Substitutions in a minibinder against a Streptomyces N-acetyltransferase

The surface that the binder covered on this Streptomyces N-acetyltransferase was a stretch of β-strands bordered by a helix and loops, with nonpolar side chains lying among charged ones. The binder, a 68-residue miniprotein, rested two helices against it. All structures and binding effects described here came from computation, not measurement.

Target sequence: MESQGDGYTPVCTESAEVRSATKSDLPQVVALDIAAYGGEAYSPHVLRQLLDVHGEGVLVLEGREGFEDGDGPGALLGYVLVANSSRTQVSWVLDLVVDKRYQGLGFGRRLLSAAVRRAERDGVHAVRVTVEPGNRTAVGLYRSLDFVVEADDPDYFGPGERRLVMTRLATRYPMR

Starting binder sequence: SDEDEQELADLRDLLRLFKKFVKKLQRELDELKEDGGDDDDIEEVEERIADNRKMIREINRRIAEILA

Predicted complex (target, then binder):
């Protein structure tokens, strides 16, 4: 028995692919969001509208041929939502979810990188996210992709709803 | 151009926000050091200050490039 074989992770990162979401992904995206947030998840109606409005900014991570863990090929392992604002040329990461069974494998970073590249291709000047200060894993992930804390707001969503606002400068566009 | 003006406006707004936050962080650091704060807390604030100063330098560099 090879030692690498005993150390096999059932999830090979090369057997998962980031792609744009489609309408048929909605049931699995809803399930991912509920598993992550419970009663604070986006409703299916809100998620459908976000897909219609921000379609190219909704990306999913899908298990492909050779994916042998969990629900097999075609299963969504996570998703990310980035929304652009034309008024300020700033985009926001509104949601980033990885199935808890697959956390710690770099999938969050892959989703976030793809979302940032998509937003930058659209010409935004910065990408923002909010995050709870105590979520050290998420803060570390954002820092690793050059997000920097811009503000620490004790009441971002209302009294006691403390959030960090973290910001990454976009890659500079080609000359116009 | 209008695109350059919009980019400058966005960069200047970000610069103001990061400069404001650095001032807040420096005050927090000074208080932690005076009050014998936990070393881990001090280190975290120092890291945020360093990150913010790097961001401020980058924003200034981009503003200078646009104005050149």
């Amino acid at each position: 028995m090879e030692s690498q074989g005993d150390g096999y992770t059932p999830v090979c990162t090369e057997s998962a692919e980031v792609r744009s979401a489609t309408k048929s992904d909605l049931p699995q995206v809803v399930a991912l969001d509920i598993a992550a947030y419970g009663g604070e998840a986006y409703s299916p109606h809100v998620l459908r509208q976000l897909l219609d409005v921000h379609g190219e900014g909704v990306l999913v991570l899908e298990g492909r041929e050779g994916f042998e863990d969990g629900d097999g090929p075609g299963a969504l392992l996570g998703y990310v939502l980035v929304a652009n604002s034309s008024r300020t040329q700033v985009s926001w990461v509104l949601d980033l979810v990885v199935d808890k069974r697959y956390q710690g494998l770099g999938f969050g970073r892959r989703l976030l990188s793809a979302a940032v590249r998509r937003a930058e291709r659209d010409g935004v000047h910065a990408v923002r996210v909010t995050v709870e200060p105590g979520n050290r894993t998420a803060v570390g992930l954002y820092r690793s992709l050059d997000f920097v804390v811009e503000a620490d707001d004790p009441d971002y969503f209302g009294p006691g709803e403390r959030r960090l606002v973290m910001t990454r400068l976009a890659t500079r566009y080609p000359m116009r | 151009s209008d695109e350059d003006e919009q980019e400058l406006a966005d960069l200047r707004d970000l610069l103001r926000l990061f400069k404001k936050f650095v001032k807040k962080l420096q005050r927090e650091l000074d208080e932690l050091k005076e009050d014998g704060g936990d070393d881990d807390d001090i280190e975290e604030v120092e890291e945020r200050i360093a990150d913010n100063r790097k961001m401020i330098r980058e924003i200034n560099r981009r503003i200078a490039e646009i104005l050149a």

Each variant was made from the best design so far, the incumbent, and compared with it.

The binder was first altered by Glu7→Asp and Asn52→Val. Glu7, on its first helix, had touched target His125 and formed a salt bridge with Arg172, while Asn52, on the second, had hydrogen-bonded to the backbone of target Val149. The predicted grip was greatly loosened. The binder shifted, bringing Asp7 to target Arg87 and Thr88, and Val52 to target Thr171, while contacts with His125 and Asp152 were lost. Neither substitution could be blamed alone.

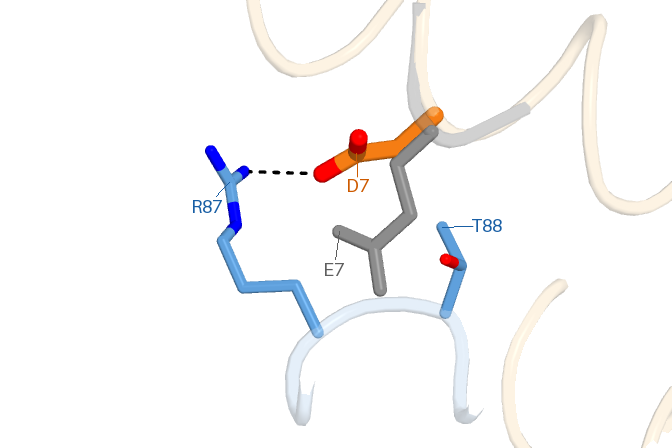
Glu7→Asp near target Arg87 and Thr88, with the old binder laid onto the new pose, the old side chain gray, the new one orange and target residues blue. In every panel, a dashed line is a polar contact in that particular model; the text counts only contacts that most of the models share.

Arg62→Glu reversed the charge of a second-helix residue that lay against target Leu169 and hydrogen-bonded to the backbone of Ala170. In silico, affinity declined sharply relative to the incumbent. No reliable binding pose emerged. Glutamate cannot donate a hydrogen bond to a backbone carbonyl, which may have been part of the cost.

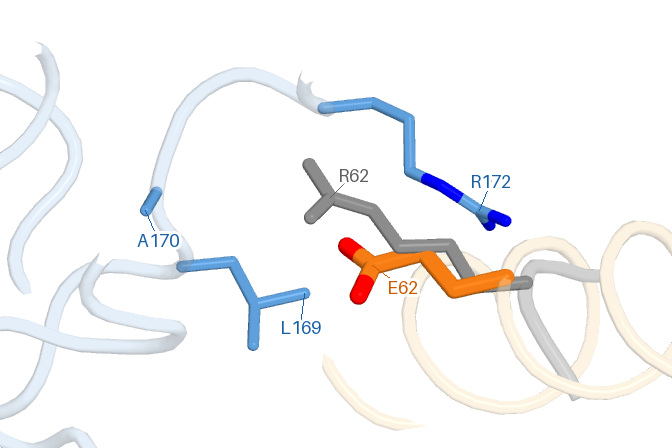
Arg62→Glu, overlaid on the earlier pose, beside target Leu169, Ala170 and Arg172.

Asn52→Ile replaced the binder's link to the target's Val149 backbone, this time with no other change. With it in place, modelled binding was far weaker, and the binder could not be placed with confidence. Like valine, isoleucine has no polar side-chain group, so it probably left the target strand without a hydrogen-bond partner.

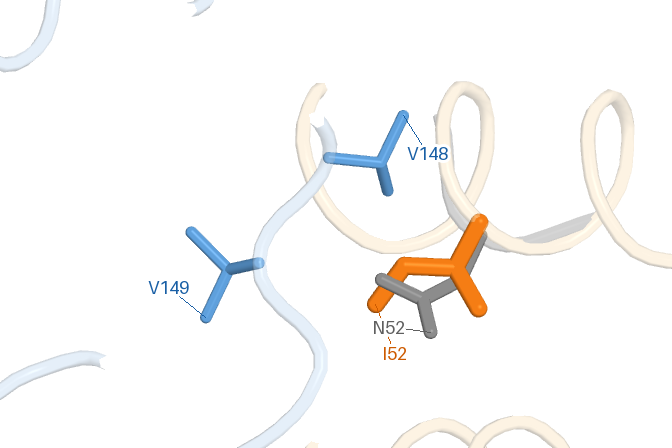
Asn52→Ile, overlaid on the earlier pose, beside target Val148 and Val149.

Arg62→Ile put a branched hydrocarbon where arginine had met target Leu169 and Ala170. This form was predicted to perform far worse than the incumbent and had no dependable pose. A nonpolar neighbor for Leu169 was apparently not enough.

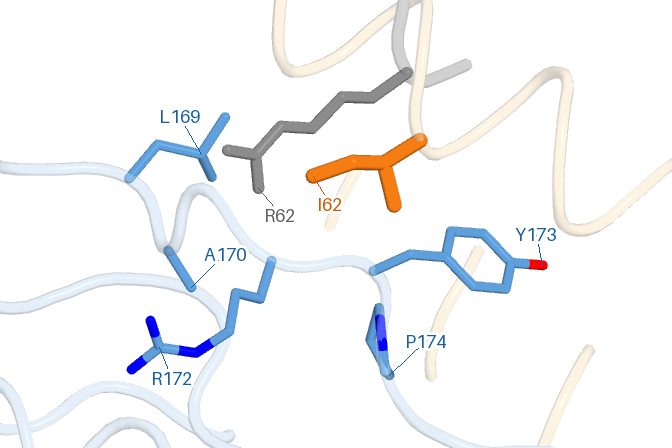
Arg62→Ile with target Leu169, Ala170, Arg172 and Tyr173.

Arg62→Lys exchanged one positive side chain for another at the position that reached target Leu169 and Ala170. This variant was expected to bind more weakly than the incumbent. Lys62 still leaned on Leu169 but missed the backbone hydrogen bond, suggesting that arginine's guanidinium group supplied a reach or geometry that charge alone could not.

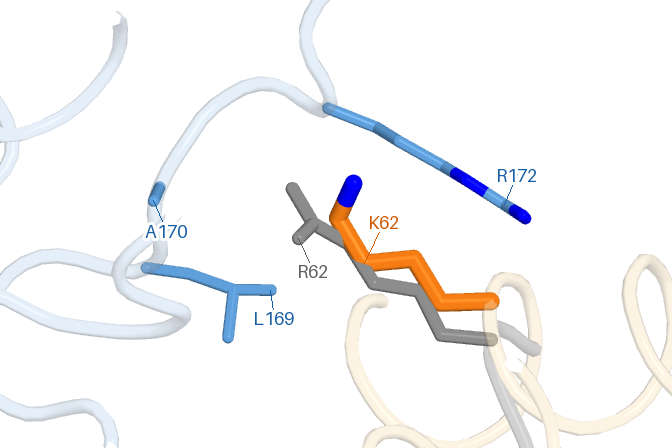
Arg62→Lys with target Leu169, Ala170 and Arg172.

Glu47→Lys changed a second-helix residue that formed a salt bridge with Arg143, on a target helix. By the model's reckoning, the variant was a weaker binder. Lys47 set a positive charge beside Arg143, and the likely repulsion seemed to outweigh a new salt bridge from binder Glu44 to that arginine.

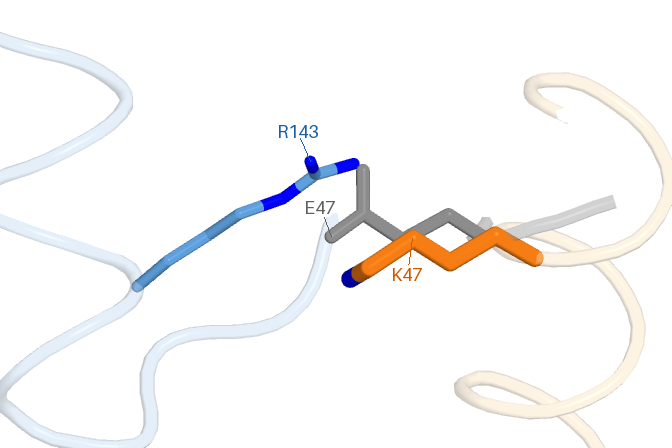
Glu47→Lys with target Arg143.

The binder was next altered by Arg62→Phe, placing an aromatic ring where arginine had contacted target Leu169 and Ala170. Its computed grip was loosened severely, and no trustworthy pose remained. Phenylalanine offers no side-chain hydrogen-bond donor, so it probably shared isoleucine's shortcoming.

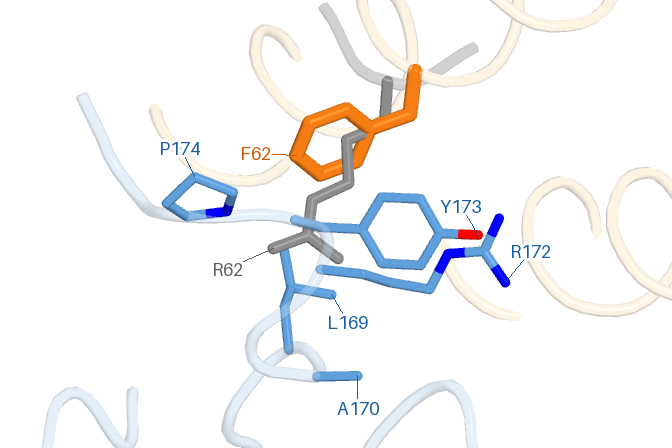
Arg62→Phe with target Leu169, Ala170, Arg172 and Tyr173.

Asp51→Trp replaced a second-helix residue that paired with target Arg143 and touched Val148. In silico, affinity fell steeply, and the binder's placement became uncertain. Losing the salt bridge and forcing a large ring into the interface could both have contributed.

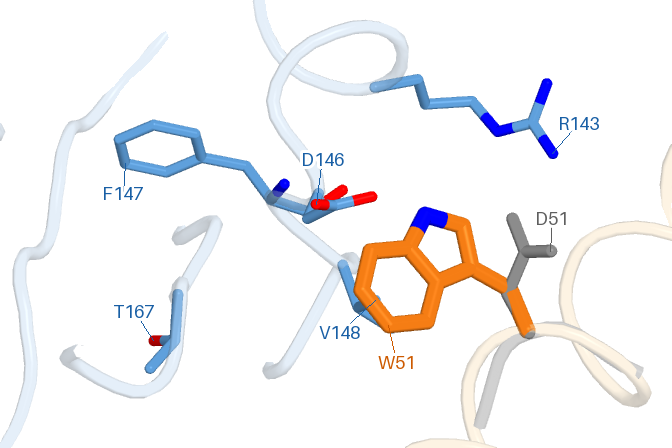
Asp51→Trp, overlaid on the earlier pose, beside target Arg143, Asp146 and Val148.

Asp10→Phe changed a first-helix residue that hydrogen-bonded to target His125. With it in place, predicted binding was stronger, and this variant became the incumbent. The ring lay against target Val90, His125 and Ala126. Covering this largely nonpolar patch probably repaid the lost hydrogen bond, even though binder Phe18 let go of target Thr167 and binder Lys24 released the backbone of target Asp152.

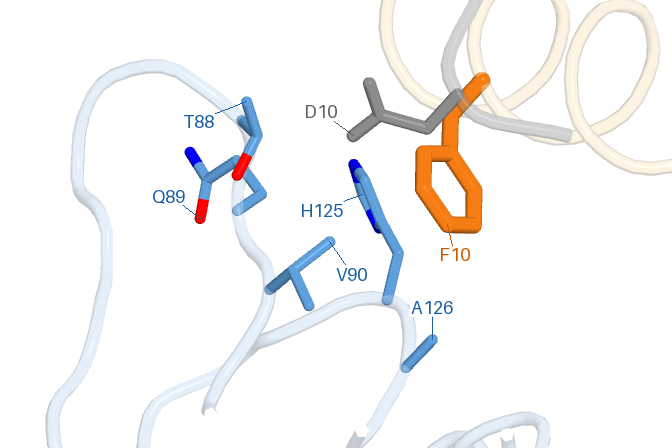
Asp10→Phe with target Val90, His125 and Ala126.

Leu11→Glu altered the next binder residue, which only grazed target Leu169. This form was predicted to perform far worse than the incumbent, with no convincing pose. So slight a contact did not explain the loss. Perhaps the leucine helped hold the binder's helices together, or a charge was poorly tolerated in its nonpolar surroundings.

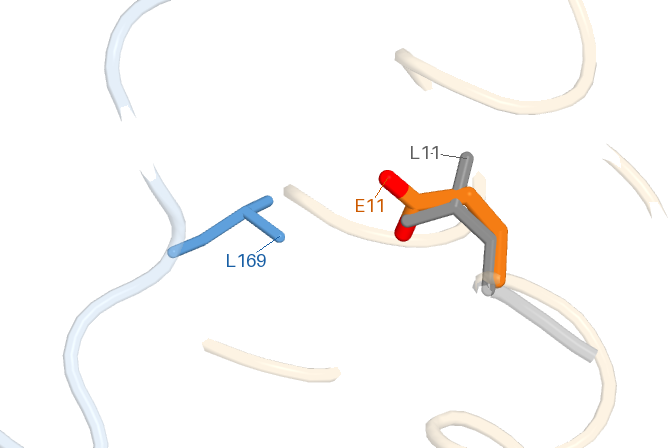
Leu11→Glu, overlaid on the earlier pose, beside target Leu169.

Arg62→Trp replaced an arginine that now touched target Leu169 and Arg172 while bonding to the Ala170 backbone. The variant was expected to bind much more weakly. Trp62 contacted target His125, Leu169, Arg172 and Tyr173, but the backbone bond was gone, as was the salt bridge from binder Arg48 to target Asp152. Broader contact apparently could not replace well-placed polar interactions.

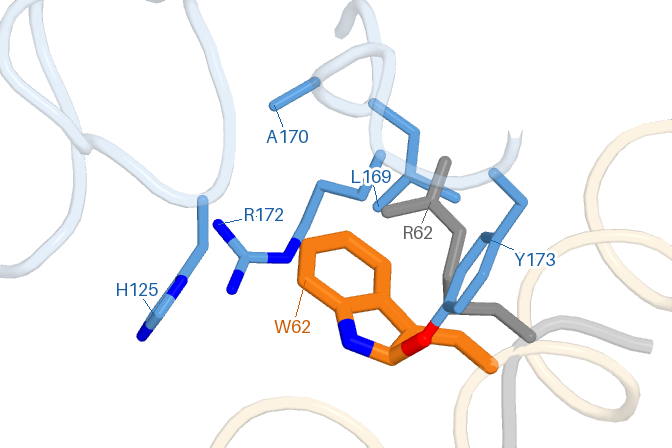
Arg62→Trp with target His125, Leu169, Ala170, Arg172 and Tyr173.

Phe10→Tyr and Leu11→Met came together, changing the ring on target Val90, His125 and Ala126 and the leucine at the fringe of Leu169. By the model's reckoning, this was a weaker binder. Tyr10 kept the same partners, and Met11 met Leu169 more fully. Binder Leu14 and Ile59 gained contacts with target Thr167 and Leu169 respectively, while Arg62 lost its contact with Leu169. Either a partly buried hydroxyl or the rearrangement around Leu169 might have been responsible.

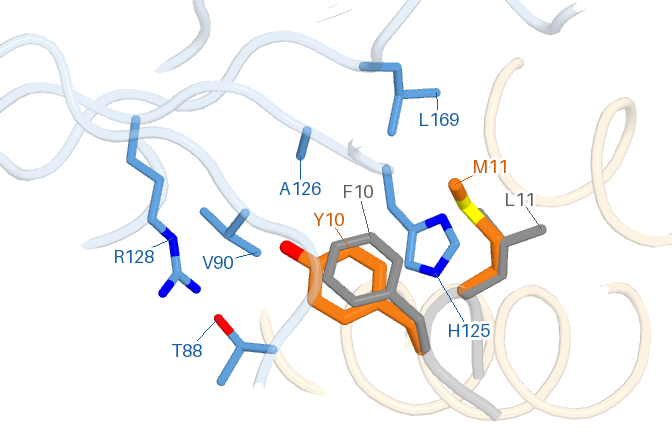
Phe10→Tyr and Leu11→Met with target Val90, His125, Ala126 and Leu169.

The binder was then altered by Leu17→Ala, shortening a first-helix side chain that rested on target Glu150. Its predicted grip was tightened, and Ala17 joined Phe10 in the incumbent. Alanine still touched Glu150, so the contacts did not explain the gain. A small, helix-favoring residue may have suited this charged neighbor better than a bulky hydrocarbon.

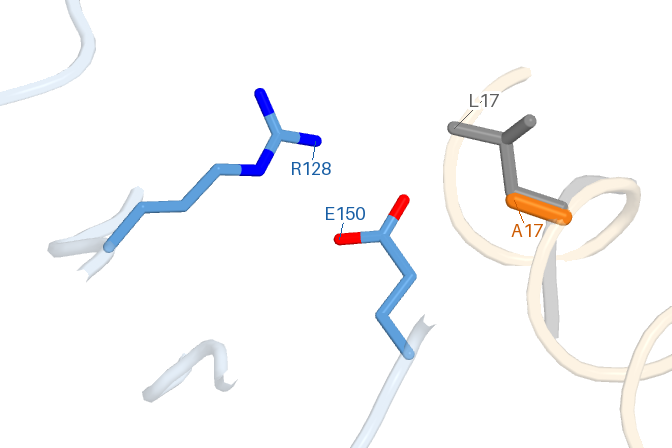
Leu17→Ala with target Arg128 and Glu150.

Glu7→Tyr and Glu28→Lys changed two first-helix residues. Glu7 touched target His125 and paired with Arg172, whereas Glu28 had no lasting contact with the target. In silico, affinity improved, and both substitutions were carried forward. Tyr7 lay against His125 and Arg172, and Lys28 found no consistent partner. Binder Arg48 lost its salt bridge to target Asp152, and Arg62 its contact with Arg172. Aromatic rings can stack favorably with histidine and arginine, but the effect of Tyr7 could not be separated from that of Lys28.

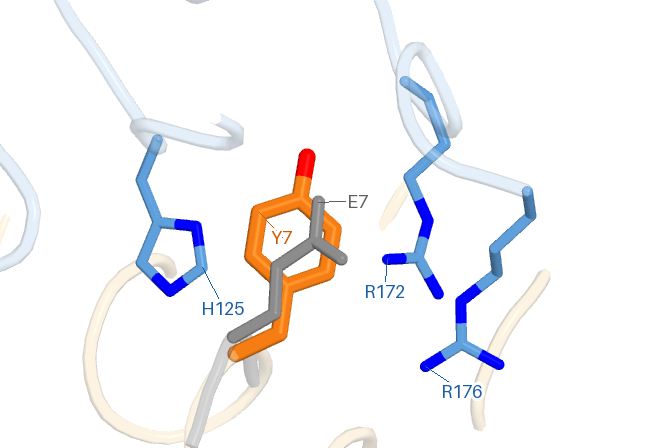
Glu7→Tyr with target His125, Arg172 and Arg176.

Ala17→Asn introduced an amide where alanine touched target Glu150. With it in place, modelled binding was about the same, and the incumbent kept Ala17. Asn17 retained the contact and added a hydrogen bond to Glu150, whose benefit was perhaps cancelled by the cost of displacing water.

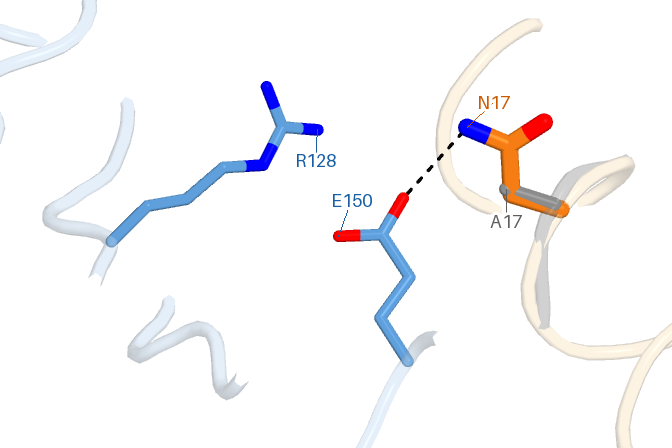
Ala17→Asn with target Arg128 and Glu150.

Tyr7→Thr and Ala17→Tyr changed the ring against target His125 and Arg172 and the small residue against Glu150. This form was predicted to perform far worse than the incumbent. Thr7 reached only His125, and Tyr17 scarcely met Glu150, although binder Arg48 regained its salt bridge with target Asp152. Losing the Arg172 contact, adding bulk at position 17, or both could have caused the decline.

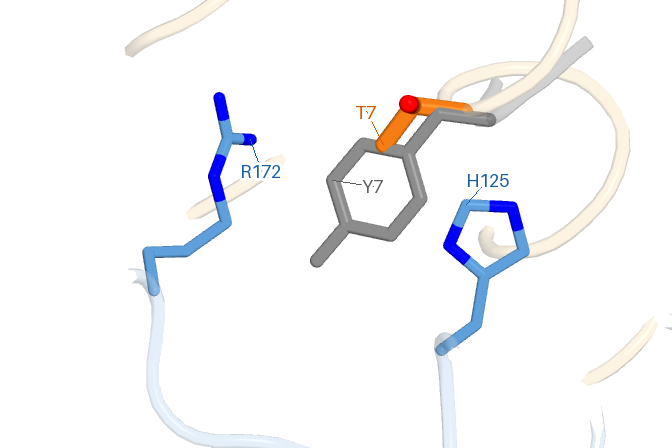
Tyr7→Thr with target His125 and Arg172.

The best design overall carried Glu7→Tyr, Asp10→Phe, Leu17→Ala and Glu28→Lys. It was predicted to bind far better than the starting binder, with a confidently modelled interface.

Final binder sequence: SDEDEQYLAFLRDLLRAFKKFVKKLQRKLDELKEDGGDDDDIEEVEERIADNRKMIREINRRIAEILA

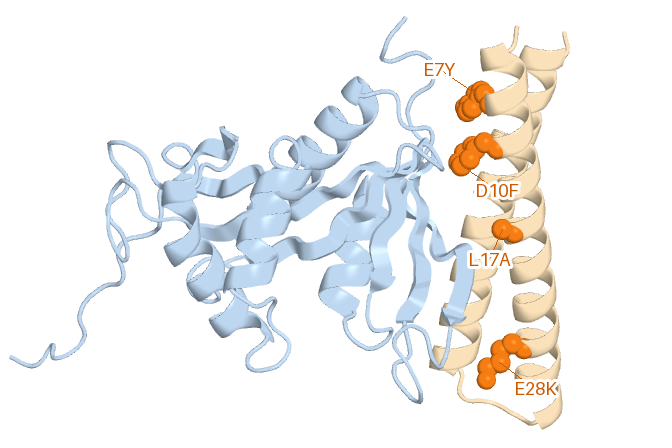
The final complex, with the target pale blue, the binder pale orange and the side chains that differ from the start as orange spheres.

On the binder's first helix, the predictions favored phenylalanine at position 10 over target Val90, His125 and Ala126, and tyrosine at 7 against His125 and Arg172, though that tyrosine was tested only alongside Lys28. Position 17, beside target Glu150, did best with a small residue, alanine or asparagine. Binder Phe18, Phe21 and Met55 covered the target strands around Val148, Glu150 and Leu169 but were never varied.

On the second helix, the predictions favored keeping specific polar partners: Glu47 and Asp51 for target Arg143, Asn52 for the Val149 backbone, and Arg62 for Leu169 and the Ala170 backbone. They disfavored a positive charge at binder position 47, a bulky ring at 51, a branched hydrocarbon at 52, an acid in place of Leu11, and every replacement tried for Arg62, even lysine.